Designing a nanobody against a DUF4176 domain-containing protein

The surface this nanobody covers is formed by the target's N-terminal loop, a strand, the loop after that strand and a nearby helix. The target is a DUF4176 domain-containing protein from Allobaculum stercoricanis, possibly a single domain of it. All structures and outcomes here come from computation, and none has been checked by experiment.

Target sequence: MKDFLPLGTIVTLKGGSKRVMIVGRLQQETNNQMIYDYSAVCWPEGMIDSKQVYLFNHEDLAMIWFIGYQDQEEFEVRASLERECSKLNRQSTSL

Starting nanobody: DVQLVESGGGLVQPGGSLRLSCAASESNFSRYFMAWYRQGPGEQRELVAVIDSRGITYYADSVKGRFTISRDNAKNMVYLLMSNLRPEDTAVYYCNRLNGGPWGQGTQVTVSS

Modelled complex:
Amino acid sequence: MKDFLPLGTIVTLKGGSKRVMIVGRLQQETNNQMIYDYSAVCWPEGMIDSKQVYLFNHEDLAMIWFIGYQDQEEFEVRASLERECSKLNRQSTSL
Amino acid sequence: DVQLVESGGGLVQPGGSLRLSCAASESNFSRYFMAWYRQGPGEQRELVAVIDSRGITYYADSVKGRFTISRDNAKNMVYLLMSNLRPEDTAVYYCNRLNGGPWGQGTQVTVSS
Repeated sequence: MKDFLPLGTIVTLKGGSKRVMIVGRLQQETNNQMIYDYSAVCWPEGMIDSKQVYLFNHEDLAMIWFIGYQDQEEFEVRASLERECSKLNRQSTSL
Repeated sequence: DVQLVESGGGLVQPGGSLRLSCAASESNFSRYFMAWYRQGPGEQRELVAVIDSRGITYYADSVKGRFTISRDNAKNMVYLLMSNLRPEDTAVYYCNRLNGGPWGQGTQVTVSS
């Protein structure tokens, strides 16, 4: 079961050292049908260009530096994302 | 309200092992991501290891493969097993929630021959 990190979480990815901040979850890459667990912008620079976001999956994380704000509203959205993620995985495997 | 008591540090030779413990007096302990930090002489405090609320672990590159973070939610405990210690690991080690709260006194680890 995928446990999404909250928005504002700061991480580094495997194979790199630049810190990025999660700004979106369950994100589709523009020009293809690939869906990723996260979209992020550079930390601390933020969104410099709307086309310069990092797309990655939870498995790509190397370190978590800061966890974003969590409350009841965030938990409810997270649960909805987890359900949607499960539906997409089933659709993906069935073609 | 929150107290963090680190223990288990000491003097050890290069290549040695130590197991650090952290007792937390935090309600809702099981919901927090917990972390170990360290601060060497004249250095800034640095993040060493993280364990999330479900037990998934993450490590700084400098300790990956040598250190193991773990937790016991029933006892409100976090541990750091340090193996193959190096002089560069000499520091005061602190546990805390990720994103921090009040710091404990820490526990000194000294790696020297």

Residues are numbered sequentially along each chain, not by an antibody scheme. Every replacement is in the nanobody, and each mutant is built from and compared with the baseline, the best design up to that point.

1. What happens with F33W in CDR1 and Y58R in CDR2? The mutant is a poorer predicted binder, and the baseline stays. In the starting design, Phe33 rests on the target's Leu5 and Ile67, while Tyr58 lies against its Met63 and Ile64 and hydrogen-bonds to its His58. The mutant cannot be placed reliably, so its contacts are unknown. Extra bulk at 33 or a charge beside the hydrophobic strand could be responsible.

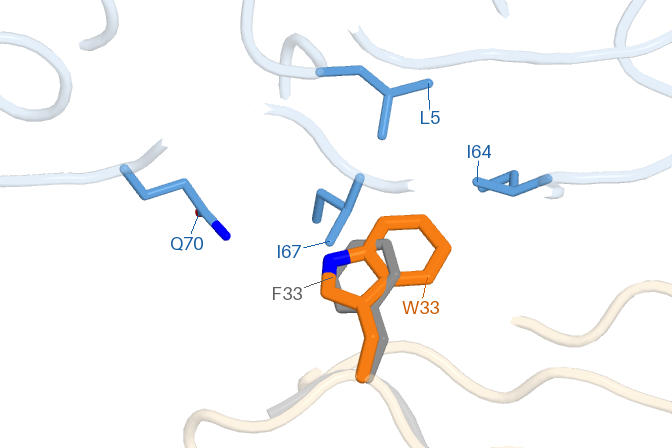
F33W, with the mutant laid onto the earlier pose near target Leu5, Ile64, Ile67 and Gln70; in close-ups the old side chain is gray, the new one orange and the target's residues blue. Here and below, any dashes link polar atoms that lie close in one sampled model; the text goes by what most predictions agree on, which may be fewer bonds.

2. How do R31K and F33L, both in CDR1, fare? Predicted binding is essentially unchanged, and neither is kept. Like the arginine, Lys31 touches the target's Phe75, and its backbone adds a hydrogen bond to Arg78. Leu33 leaves the target's Leu5 and Ile67 for Gln70. The nanobody shifts, gaining contacts with target Gln70 and Gln72 but losing some with Asp3 and Met63, and these may cancel.

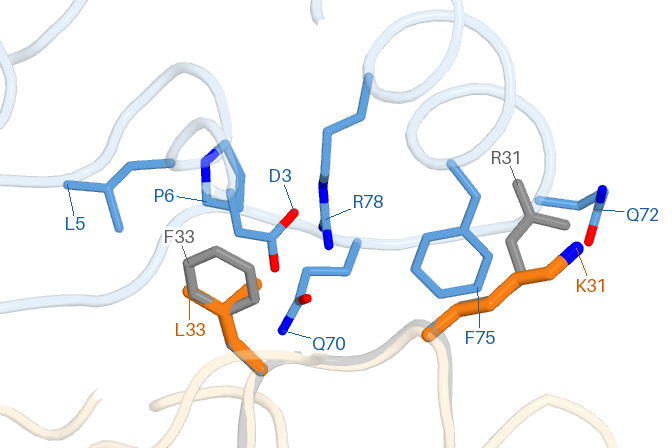
F33L and R31K, with the old binder laid onto the new pose near target Leu5, Gln70, Phe75 and Arg78.

3. What follows from Y59V in CDR2 and L98N in CDR3? The modelled interface improves greatly, and this mutant becomes the baseline. Tyr59 only grazes the target's Ala62 and Met63, and Val59 has no lasting contact. Leu98 lies along target Ile64, Trp65 and Phe66. Asn98 keeps Phe66, hydrogen-bonds to the backbone of Ile67 and pairs backbone to backbone with Gln70. The pose shifts, bringing the binder's Tyr32 against Gln70 and breaking its Arg54 salt bridge to target Asp3. A small amide plausibly suits the loop's exposed backbone, though neither replacement is tested alone.

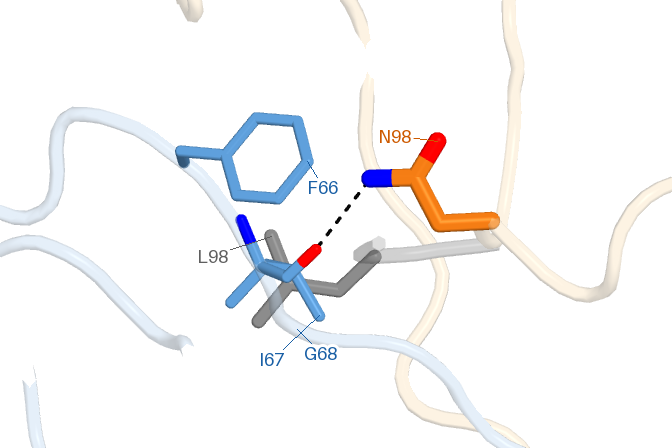
L98N, with the old binder laid onto the new pose beside target Phe66, Ile67 and Gly68.

4. What does Y32R do on its own in CDR1? It is predicted to diminish binding sharply and is dropped. Tyr32 lies against both Gln70 and Phe75 of the target. Arg32 still touches Phe75, but trades the packing against Gln70 for a hydrogen bond to its backbone. A broad ring apparently fills this space better than a flexible, charged chain.

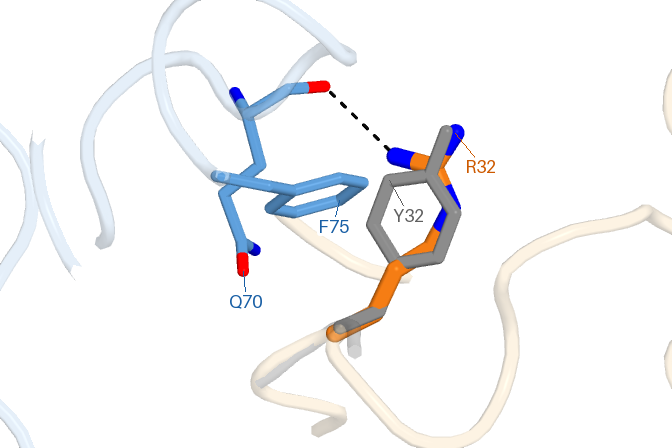
Y32R beside target Gln70 and Phe75.

5. Where do Y32P in CDR1 and N98E in CDR3 lead? The modelled interface deteriorates badly, so the baseline stands. Pro32 reaches only the target's Phe75. Glu98 touches target Tyr69 but gives up Phe66 and the hydrogen bonds to Ile67 and Gln70. Unlike an amide, a carboxylate cannot donate a hydrogen bond to a backbone carbonyl. Either replacement could account for the decline.

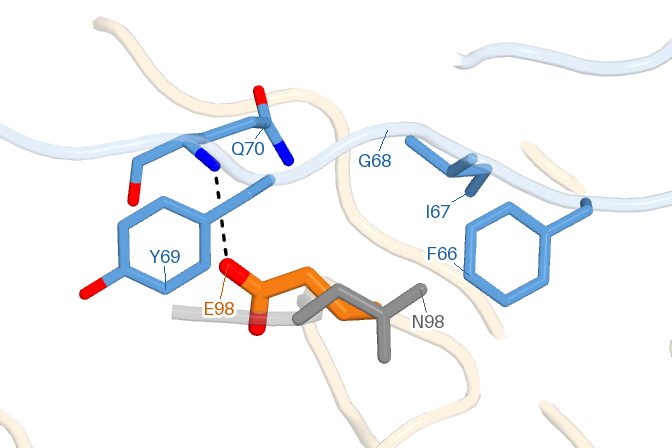
N98E along the target loop from Phe66 to Gln70.

6. What is the effect of R31Y in CDR1 with D52S in CDR2? The modelled interface holds about level, and the baseline is retained. Tyr31 keeps the arginine's contacts with target Phe75 and Arg78. Ser52 hydrogen-bonds to target Asp3, where Asp52 holds a like charge close by. That looks favorable, yet the pair brings no net gain, perhaps partly because framework Leu47 loses the target's Trp65.

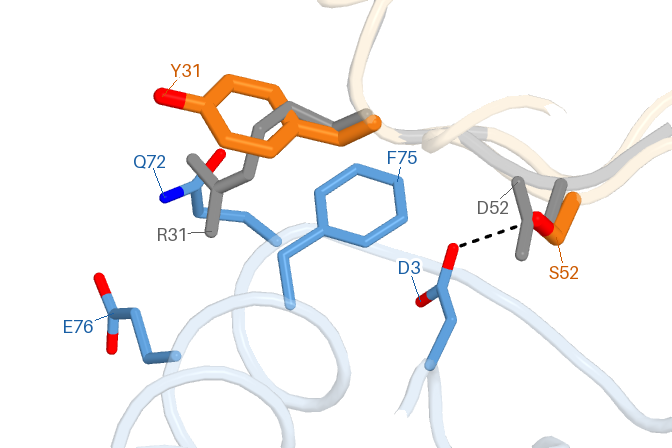
R31Y and D52S with target Asp3, Gln72, Phe75 and Glu76.

7. How does CDR3 respond to N98L and N99F? This is a far poorer predicted binder and is set aside. In the baseline, Asn98 hydrogen-bonds to the target's Ile67 and Gln70, and the backbone of Asn99 bonds to its Tyr69. No dependable pose emerges for the mutant. Two hydrophobic side chains may suit this run of polar bonds poorly, although the starting design does dock with Leu98.

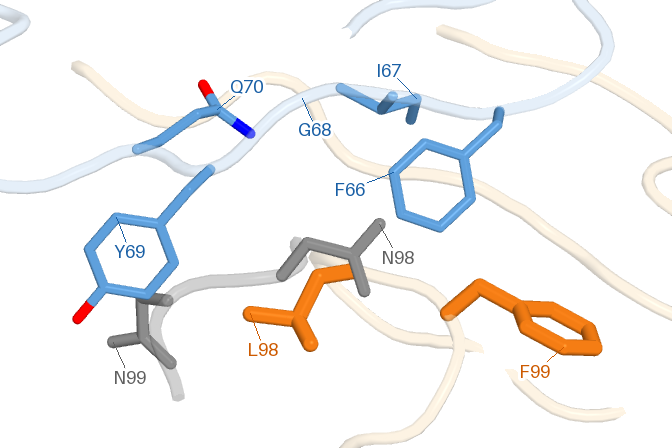
N98L and N99F by target Phe66, Ile67, Gly68, Tyr69 and Gln70.

8. What comes of R31Q in CDR1 and I56H in CDR2? The pair is predicted to boost binding, and both are carried forward. Gln31 preserves the contact with target Phe75 and the backbone hydrogen bond to Arg78, while neither Ile56 nor His56 touches the target consistently here. The contacts therefore do not explain the gain. Removing a positive charge near Arg78 is one possibility.

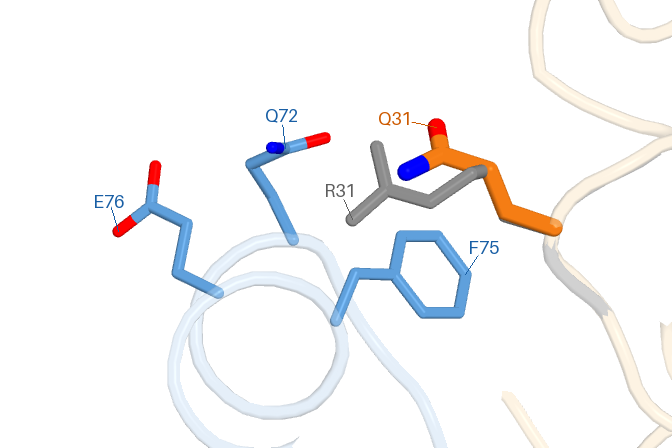
R31Q near target Gln72, Phe75 and Glu76.

9. How does the design take Y32D and F33M in CDR1? Predicted binding diminishes steeply, and both are discarded. Asp32 keeps the target's Phe75 but not Gln70. In this baseline Phe33 is surrounded by target Asp3, Phe4, Leu5, Pro6, Ile67, Gln70 and Arg78. Met33 retains Leu5, Pro6, Ile67 and its backbone bond to Gln70, but lets the rest go. Thinner packing at both positions is a likely cause.

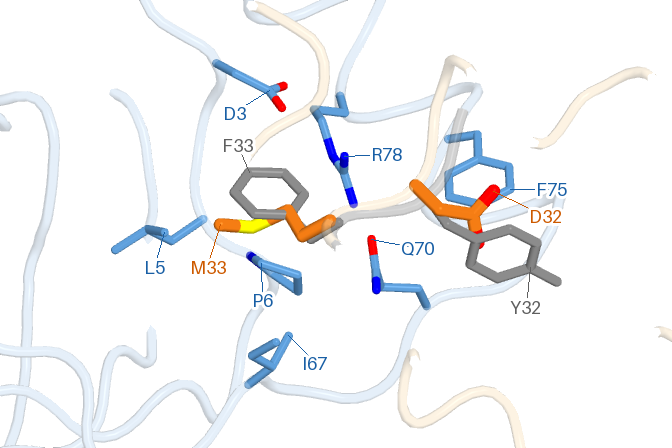
F33M and Y32D among target Leu5, Pro6, Ile67, Gln70 and Phe75.

10. What about Y32E in CDR1 alongside D52Y in CDR2? The modelled interface deteriorates, leaving the baseline in place. Glu32 loses the target's Gln70. Tyr52 removes the like charge beside target Asp3, reaches Leu5 and hydrogen-bonds to His58. These additions seem not to cover the cost, as the binder's Phe33 also slips off target Ile67, and its Leu47 off Ile64 and Trp65.

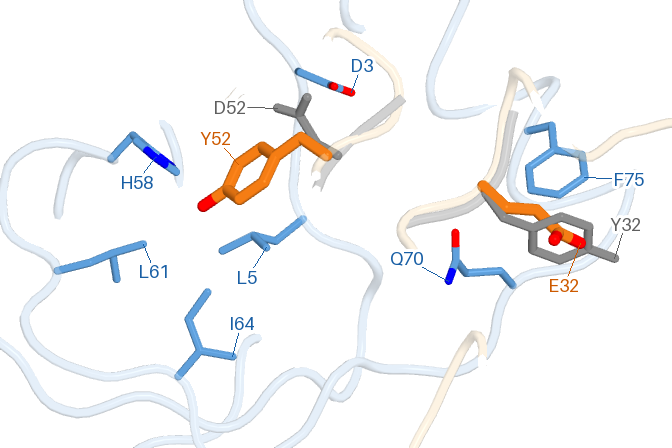
D52Y and Y32E with target Asp3, Leu5, His58, Gln70 and Phe75.

11. What do the CDR2 replacements S53D and R54I bring? They give a much poorer predicted binder and are not adopted. Ser53 hydrogen-bonds to the target's Asp3 through both backbone and side chain. Asp53 gains a salt bridge to target Arg78 but sits close to the acidic Asp3 and Glu82. Ile54 touches target Met1 and Asp3, yet cannot reproduce the arginine's salt bridge to Glu82. The pair probably makes CDR2 too negative for this patch.

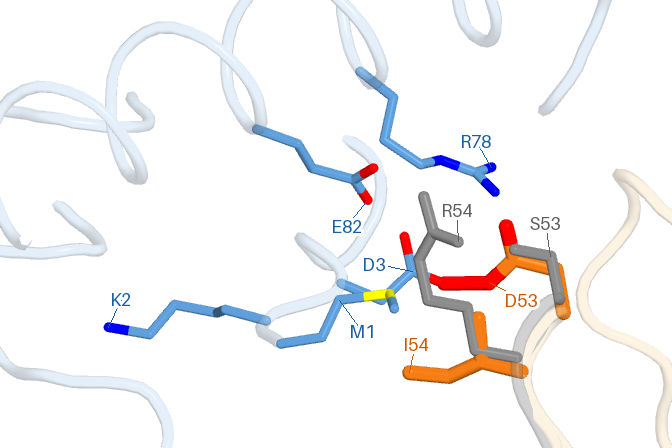
R54I and S53D near target Met1, Asp3, Arg78 and Glu82.

12. What results from F33W in CDR1 with R97Q in CDR3? Predicted binding stays about where it is, as does the baseline. Trp33 keeps most of the phenylalanine's neighbors on the target, exchanges Arg78 for His58 and hydrogen-bonds to the backbone of Phe4. Gln97 keeps the bond to target Gln70, which comes from the binder's backbone. This pose evidently has room for tryptophan, so bulk alone is a doubtful explanation for the first mutant.

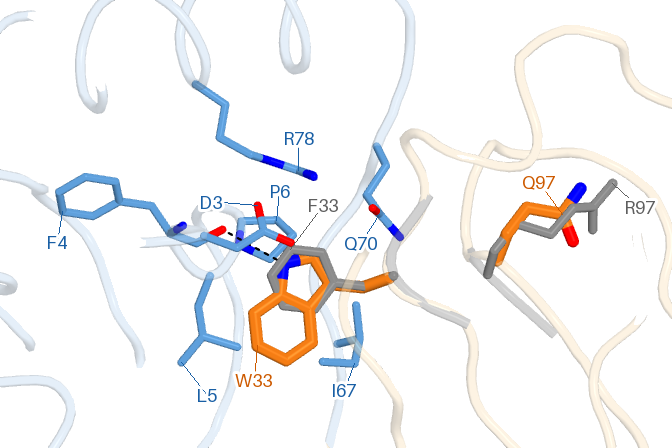
F33W and R97Q with target Phe4, Leu5, Pro6, Ile67 and Gln70.

13. How do Y32Q and F33H in CDR1 compare with the baseline? The modelled interface deteriorates severely, and neither is kept. Gln32 holds only the target's Phe75. His33 hydrogen-bonds to target Arg78 and the backbone of Phe4 but loses Ile67, and the binder's Leu47 comes away from the target strand. New polar bonds seem a poor exchange for nonpolar packing, although the replacement at 32 might explain the drop by itself.

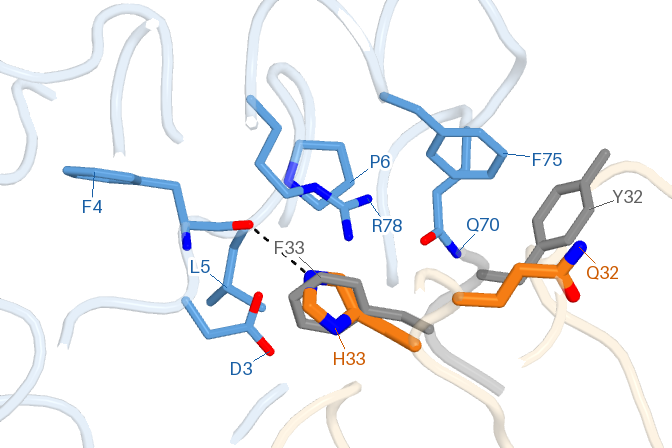
F33H and Y32Q among target Phe4, Leu5, Gln70, Phe75 and Arg78.

14. What does F33I do alone in CDR1? The mutant is a better predicted binder and takes over as the baseline. Ile33 keeps all the phenylalanine's target contacts except Phe4. Elsewhere, framework Tyr37 gains a hydrogen bond to the backbone of target Ile67, while the binder's Tyr58 gains one to the backbone of Ile64 and touches Met63. The compact, branched side chain may let the nanobody settle closer to the strand.

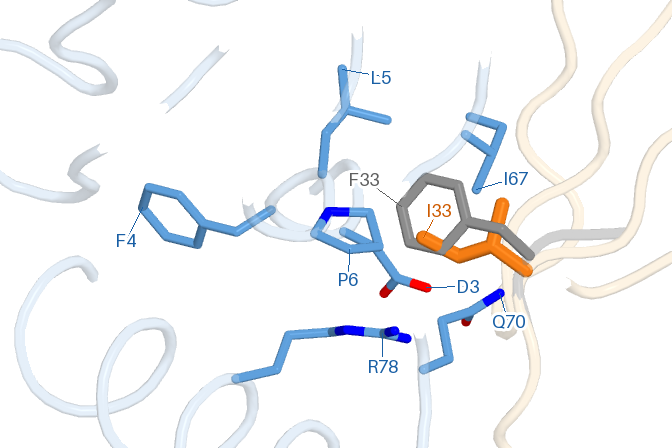
F33I among target Asp3, Leu5, Pro6, Ile67, Gln70 and Arg78.

15. What is the outcome of Y32V in CDR1? It is predicted to diminish binding, so Tyr32 stays. Val32 touches the target's Phe75 but not Gln70. The binder's Ile33 also loses target Asp3 and Ile67, and its Tyr37 loses the bond to Ile67. Despite a few new contacts elsewhere, hydrophobicity without the ring's reach seems insufficient.

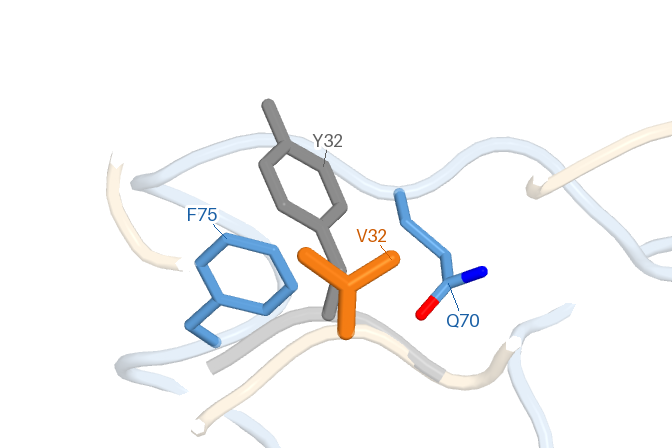
Y32V beside target Gln70 and Phe75.

16. What happens when Y32D in CDR1 accompanies Y58H in CDR2? The modelled interface deteriorates heavily, and the baseline remains. Asp32 again lacks the contact with target Gln70. The binder's His58 still lies against target Met63 and Ile64, but hydrogen-bonds to the backbone of Ala62 instead of Ile64. Framework Tyr37 and Leu47 lose contacts too. Since every replacement of Tyr32 accompanies a decline, the histidine cannot be judged separately.

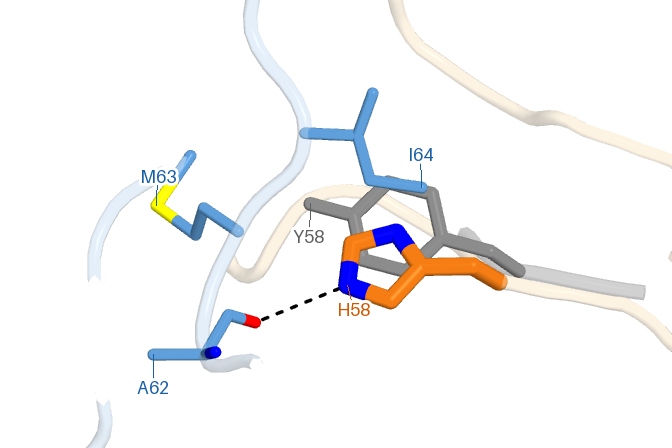
Y58H beside target Ala62, Met63 and Ile64.

The best design is mutant 14, which carries R31Q, F33I, I56H, Y59V and L98N. It is a far better predicted binder than the starting nanobody, and its interface is modelled with confidence.

Final nanobody: DVQLVESGGGLVQPGGSLRLSCAASESNFSQYIMAWYRQGPGEQRELVAVIDSRGHTYVADSVKGRFTISRDNAKNMVYLLMSNLRPEDTAVYYCNRNNGGPWGQGTQVTVSS

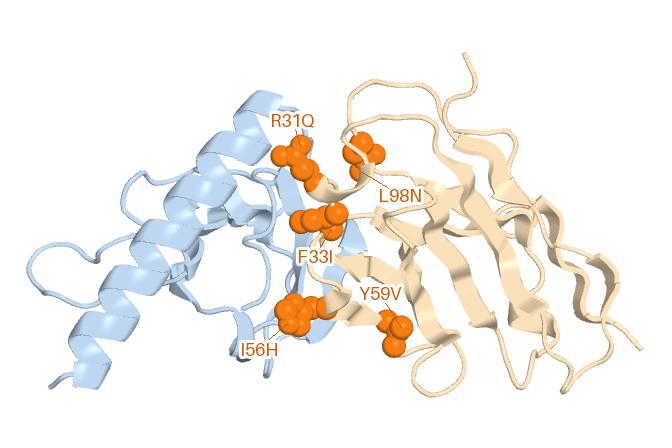
The whole final complex, with the target pale blue, the binder pale orange and the side chains that differ from the start as orange spheres.

Against this target, the predictions favor a tyrosine at binder position 32 spanning the target's Gln70 and Phe75, and a hydrophobic side chain at 33, best as isoleucine, against its Leu5, Pro6 and Ile67. They also favor a small amide at 98, with CDR3 hydrogen-bonding along the target loop from Ile67 to Gln70. In the final model, the binder's Leu47, Val50 and Tyr58 cover the hydrophobic strand, while its Ser53 and Arg54 give target Asp3 and Glu82 a hydrogen-bond donor and a positive charge. Position 31 appears tolerant, and Gln31 and His56 earn their place only as a pair.

The clearest thing to avoid is replacing Tyr32, since every alternative tried loses the packing against target Gln70. On the weaker evidence of paired replacements, the predictions also disfavor glutamate at 98, hydrophobic side chains at both 98 and 99, and making positions 53 and 54 more negative.